# Questions at the surface of a DUF721 domain protein

The target is a DUF721 domain-containing protein from Saprospiraceae bacterium.

Target sequence: MKEEDQKIKGIIGKIFQKEDKLSRVYNNFSIDQIWRDTFGNVISNYTTSVKYYKGTLTVYISSAPLRQELDMSKDSVVKKLNAALKYKKVEKLVIR

Starting antibody, heavy chain (H:) then light chain (L:), each numbered from its first residue: VH: QVQLQESGPGLVKPSETLSLTCAVSGYSILLVSELGWIRQPPGKGLEWIGSITVEGSANYNPSLKSRVTISVDTSKNQFSLKLSSVTAADTAVYYCAGIYFLTSNAWNWGQGTLVTVSS VL: QSVLTQPPSVSAAPGQKVTISCSGSSSNIGSNSVSWYQQLPGTAPKLLIYDNSERASGIPDRFSGSKSGTSATLGITGLQTGDEADYYCGTSDSSGRYVFGGGTKLEIK

Every structure here, and every verdict on binding, is computed from a modelled interface; nothing is measured.

## The first and third heavy-chain loops

Q: Will H:Leu30→Asp, a change in the first heavy-chain loop (CDR-H1), let the binder engage the target more strongly?

A: No, less strongly, the model predicts, and the starting design stays the running best. Neither version gives a placement on the target that the model trusts, so there are no reliable contacts to compare. What is certain is the chemistry of the swap: a greasy side chain gives way to a negatively charged one. That may cost binding if this part of the loop meets nonpolar surface.

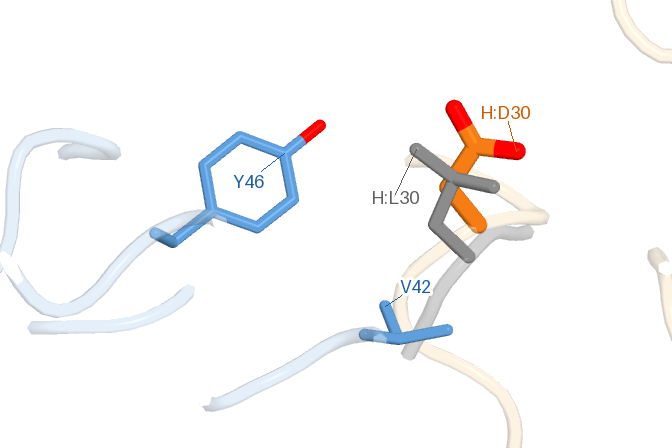
Close-up of H:Leu30→Asp, with the old binder laid onto the new pose: old side chain gray, new one orange, and the target's Val42 and Tyr46 blue. In every panel, a dashed line is a polar contact in that particular model; the description keeps to bonds found in a majority of the models.

Q: Does the H:Phe101→Met mutant, changed in the third heavy-chain loop (CDR-H3), bind the target more tightly than the running best does?

A: No, less tightly, by the model's estimate, so Phe101 stays. Again the model settles on no dependable pose before or after, and the contacts cannot say why. Both side chains are nonpolar, but methionine lacks the flat aromatic ring of phenylalanine, and that loss is a possible reason.

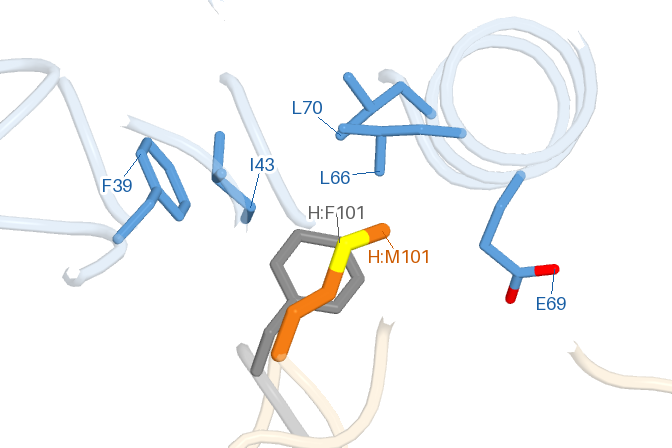
Close-up of H:Phe101→Met with the target's Phe39, Ile43, Leu66, Glu69 and Leu70.

Q: What is your view of the next residue along CDR-H3: does H:Leu102→Phe make the binder stick better to the target?

A: No, it is predicted to make binding worse, and the running best is unchanged. With no trustworthy pose on either side of the change, the explanation has to stay thin. Phenylalanine keeps the nonpolar character but is larger than leucine, so a lack of room is one possibility.

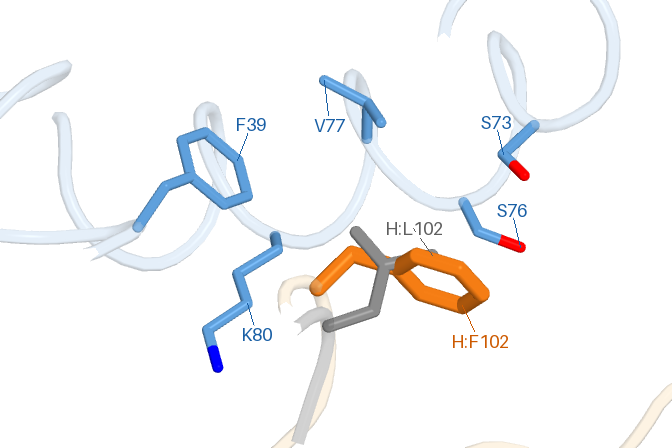
Close-up of H:Leu102→Phe with the target's Phe39, Ser73, Ser76, Val77 and Lys80.

Q: Now two changes at once, H:Ser28→Ala in CDR-H1 and H:Leu102→Gln in CDR-H3. Will they let the binder engage the target more strongly?

A: No, less strongly, according to the prediction, and neither is carried forward. The first change removes a small hydroxyl; the second replaces a greasy side chain with a polar one. The poses remain too uncertain to show what either residue touches, and a paired mutant cannot tell us which change does the harm.

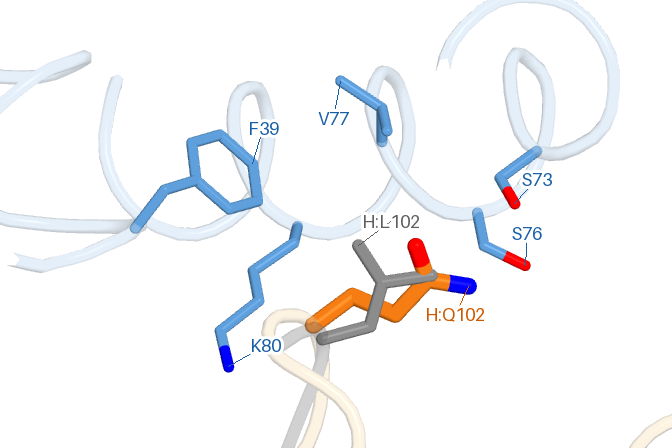
Close-up of H:Leu102→Gln, from the mutant that also carries H:Ser28→Ala, with the target's Phe39, Ser73, Ser76, Val77 and Lys80.

Q: Does the H:Tyr27→His mutant, changed near the start of CDR-H1, bind the target more tightly than the running best does?

A: Yes, more tightly, the model predicts, and it becomes the new running best. Tyr27 had no placement worth reading. His27 now has one: it lies against the target's Glu69 and forms a hydrogen bond with it. Histidine is polar and can carry a positive charge, so an acidic neighbor plausibly suits it.

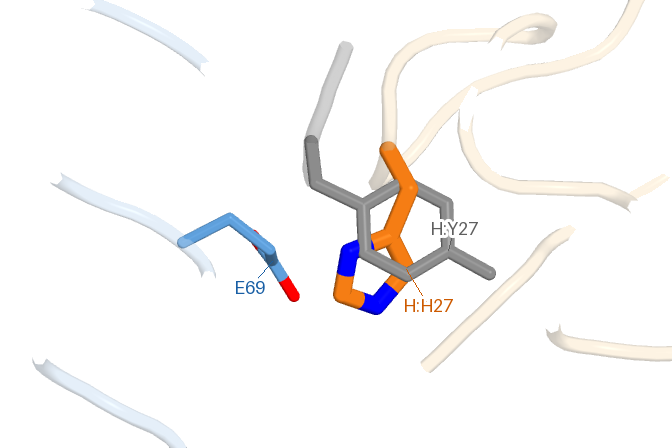
Close-up of H:Tyr27→His with the target's Glu69.

Q: With His27 in place, return to CDR-H3. Would you say H:Leu102→Met makes the binder stick better to the target?

A: No, it is expected to make binding worse, and Leu102 is kept. In the running best, Leu102 nestles against the target's Phe39, Ser76 and Val77. With methionine the model no longer commits to a pose, so those contacts cannot be counted on. Methionine is nonpolar too, but longer and unbranched, which suggests that leucine's shape matters here as well as its greasiness.

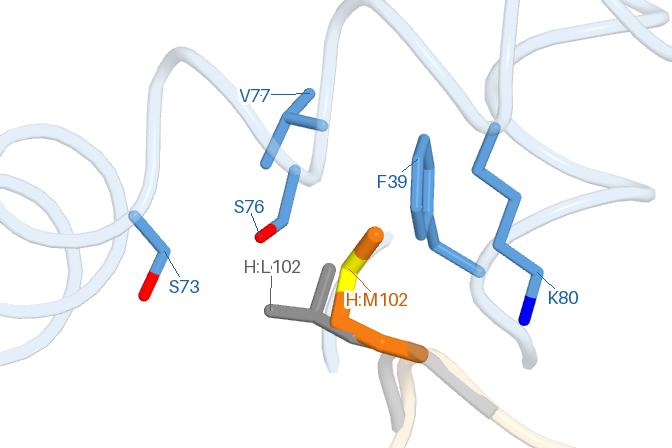
Close-up of H:Leu102→Met with the target's Phe39, Ser73, Ser76, Val77 and Lys80.

Q: Will H:Leu31→Gly, which strips a whole side chain from CDR-H1, let the binder engage the target more strongly?

A: Yes, more strongly, in the model's judgment, and Gly31 joins the running best. The contacts would not lead you to expect it. Leu31 sits against the target's Leu66 and Glu69, while Gly31 only grazes them, and elsewhere H:Leu102 lets go of the target's Phe39. Contact is lost, yet predicted binding improves; the listed contacts do not explain why.

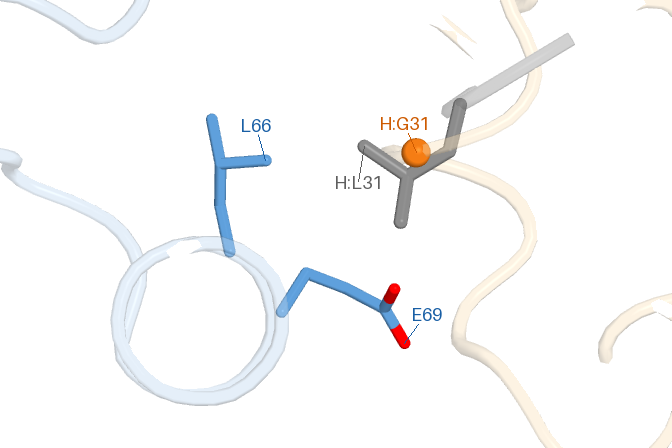
Close-up of H:Leu31→Gly with the target's Leu66 and Glu69.

## The tip of the third heavy-chain loop

Q: Does the H:Tyr100→Phe mutant, which loses only a hydroxyl, bind the target more tightly than the running best does?

A: No, far less tightly, by prediction, and Tyr100 remains. In the running best, Tyr100 hydrogen-bonds to the target's Glu69 and Ser73. Phenylalanine cannot make those bonds through its side chain, and the model loses its confident placement altogether. A purely nonpolar ring is probably a poor match for a charged residue and a polar one.

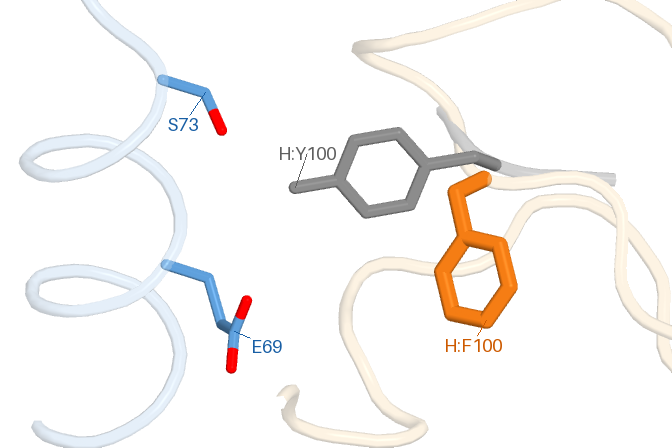
Close-up of H:Tyr100→Phe with the target's Glu69 and Ser73.

Q: Glutamine at position 102 came up earlier alongside another change. On its own, does H:Leu102→Gln make the binder stick better to the target?

A: No, it is predicted to make binding much worse, and the running best stands. Leu102 now rests on the target's Ser76 and Val77, while its backbone hydrogen-bonds to Lys80. With glutamine, no reliable pose survives. A polar side chain is likely a poor replacement for leucine beside Val77, and here no second change shares the blame.

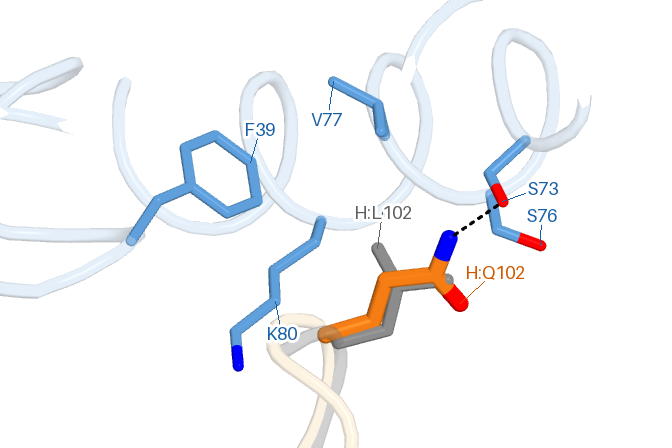
Close-up of H:Leu102→Gln, made alone, with the target's Phe39, Ser73, Ser76, Val77 and Lys80.

Q: The target's Lys80 is positively charged and close by. Will H:Leu102→Glu, which brings a negative charge, let the binder engage the target more strongly?

A: No, far less strongly, the computation says, and Leu102 stays. The starting contacts are the same: side chain on the target's Ser76 and Val77, backbone hydrogen bond to Lys80. The glutamate mutant has no pose the model trusts, so no salt bridge with Lys80 can be claimed. The likely cost is putting a charge where a nonpolar side chain had been resting.

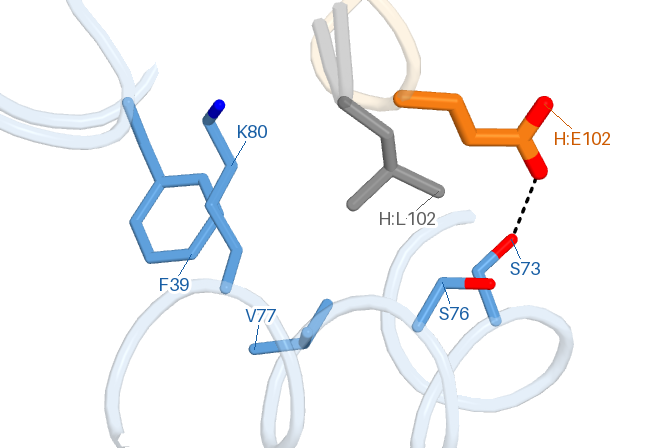
Close-up of H:Leu102→Glu with the target's Phe39, Ser73, Ser76, Val77 and Lys80.

Q: Does the H:Phe101→Trp mutant, with its larger aromatic ring, bind the target more tightly than the running best does?

A: No, far less tightly, the model expects, and Phe101 is retained. Trp101 still reaches the same four target residues as Phe101 does: Phe39, Ile43, Leu70 and Val77. What disappears is the hydrogen bond from residue 101's backbone to Lys80, along with H:Leu102's contact with Ser76. The extra bulk may push the loop out of its better position.

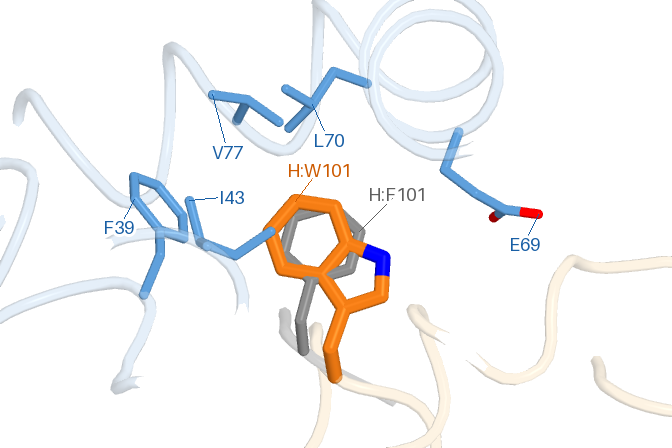
Close-up of H:Phe101→Trp with the target's Phe39, Ile43, Glu69, Leu70 and Val77.

## The second heavy-chain loop and its neighbors

Q: Consider another pair: H:Glu55→Leu in the second heavy-chain loop (CDR-H2) and H:Tyr100→His in CDR-H3. Do they make the binder stick better to the target?

A: Yes, they are predicted to improve binding by a wide margin, and both enter the running best. Glu55 touches the target's Val42 and hydrogen-bonds to Asn45; Leu55 gives up that bond but spreads over Asn41, Val42 and Asn45. His100, meanwhile, loses Tyr100's hydrogen bonds to Glu69 and Ser73 and only skims Ser73. The broader nonpolar contact of Leu55 is a plausible source of the gain, but the two changes are never separated, so neither can be given the credit.

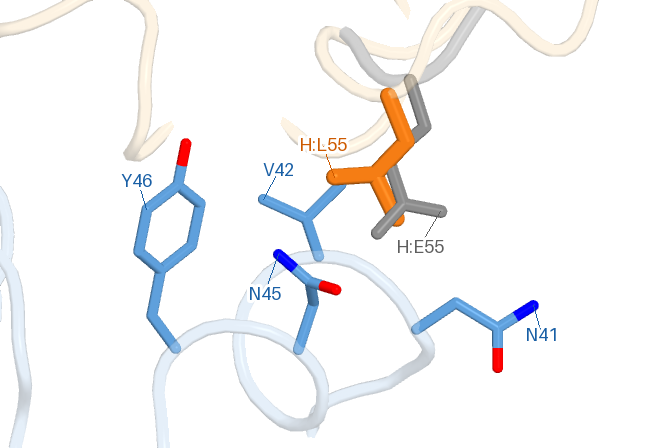
Close-up of H:Glu55→Leu, from the mutant that also carries H:Tyr100→His, with the target's Asn41, Val42, Asn45 and Tyr46.

Q: Will L:Ser33→Asp, in the first light-chain loop (CDR-L1), let the binder engage the target more strongly?

A: No, about as strongly, the model predicts, and the running best keeps its serine. Neither Ser33 nor Asp33 holds any lasting contact with the target. A new charge with no partner at the interface would be expected to matter little.

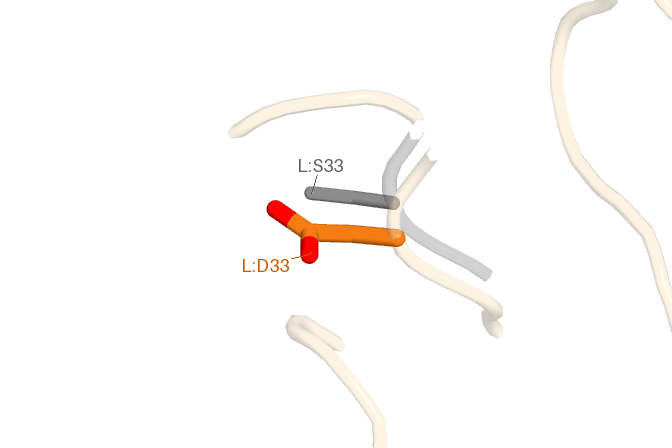
Close-up of L:Ser33→Asp, where no target residue is close enough to be drawn.

Q: Does the mutant carrying both H:His100→Thr and H:Phe101→Ser, side by side in CDR-H3, bind the target more tightly than the running best does?

A: No, far less tightly, by the model's reckoning, and both changes are dropped. His100 has little to lose, since it merely brushes the target's Ser73. Phe101 has much more: it fills a nonpolar patch of Phe39, Ile43, Leu70 and Val77. Small, polar serine can hardly replace that, which may be why the trusted pose vanishes, though the pair leaves each share unproven.

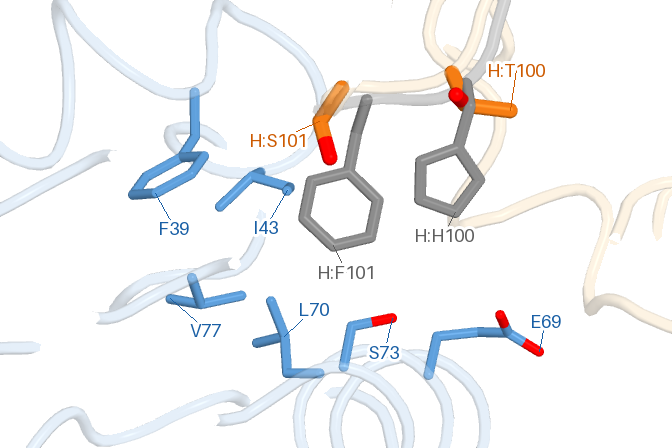
Close-up of H:His100→Thr and H:Phe101→Ser, with the mutant laid onto the earlier design's pose, and the target's Phe39, Ile43, Glu69, Leu70, Ser73 and Val77.

Q: Back in CDR-H2, does H:Val54→Met, one nonpolar side chain for another, make the binder stick better to the target?

A: No, it is predicted to make binding much worse, and Val54 is kept. Both valine and methionine lie against the target's Val42, so the local contact survives. The visible loss is elsewhere: H:Leu30 comes away from the target's Leu66. Methionine's greater length may shift how the loops settle, though that is only an inference.

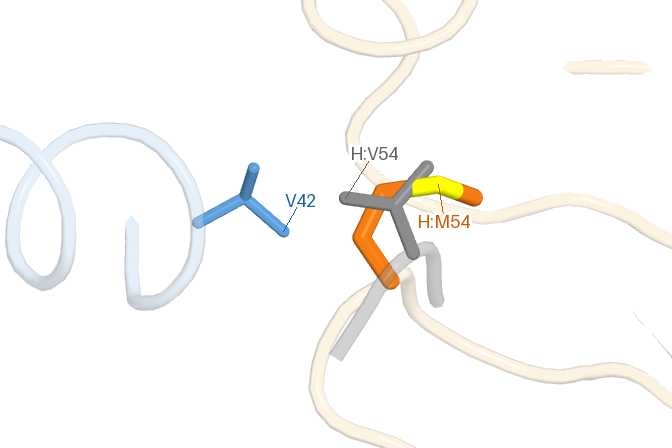
Close-up of H:Val54→Met with the target's Val42.

## The complete complex

The overall best is therefore the running best with four changes from the start: H:Tyr27→His, H:Leu31→Gly, H:Glu55→Leu and H:Tyr100→His. It is predicted to bind far better than the starting design, and its modelled pose is a confident one.

Final design: VH: QVQLQESGPGLVKPSETLSLTCAVSGHSILGVSELGWIRQPPGKGLEWIGSITVLGSANYNPSLKSRVTISVDTSKNQFSLKLSSVTAADTAVYYCAGIHFLTSNAWNWGQGTLVTVSS VL: QSVLTQPPSVSAAPGQKVTISCSGSSSNIGSNSVSWYQQLPGTAPKLLIYDNSERASGIPDRFSGSKSGTSATLGITGLQTGDEADYYCGTSDSSGRYVFGGGTKLEIK

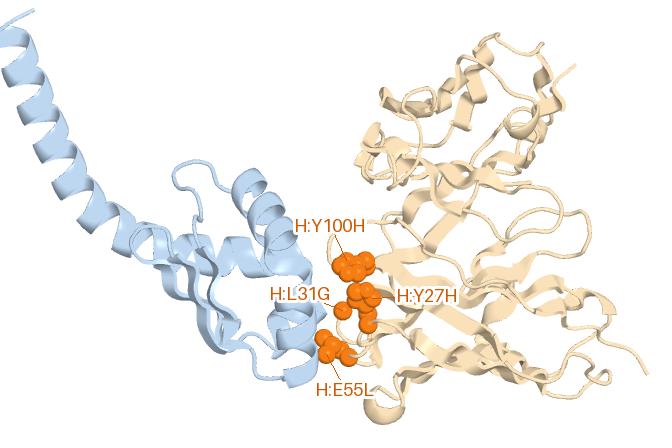
The whole final complex, target pale blue and binder pale orange, with the side chains that differ from the start shown as orange spheres.

## What this target wants from a binder

The predictions favor a heavy chain that sets greasy side chains against the target's nonpolar patch and polar ones near its edge. At the center is H:Phe101, on the target's Phe39, Ile43, Leu70 and Val77. Methionine and tryptophan both do worse there, so an aromatic ring of phenylalanine's size looks best. Next to it, H:Leu102 rests on Ser76 and Val77 while its backbone bonds to Lys80. Phenylalanine, methionine, glutamine and glutamate all fall short, so keep leucine.

In CDR-H1, His27 suits the acidic Glu69, and the backbone of H:Ser28 bonds to that same residue. H:Leu30 lies on Tyr46 and Leu66, where a nonpolar side chain is favored over aspartate. Glycine is favored at position 31, for reasons the contacts leave open.

In CDR-H2, keep the compact Val54 against Val42 and avoid methionine. Leu55, across Asn41, Val42 and Asn45, looks favorable, but its evidence is shared with His100. At position 100 itself, avoid phenylalanine; histidine is acceptable at least in company with Leu55. The light chain offers little guidance: its one tested position has no lasting contact and hardly moves the prediction.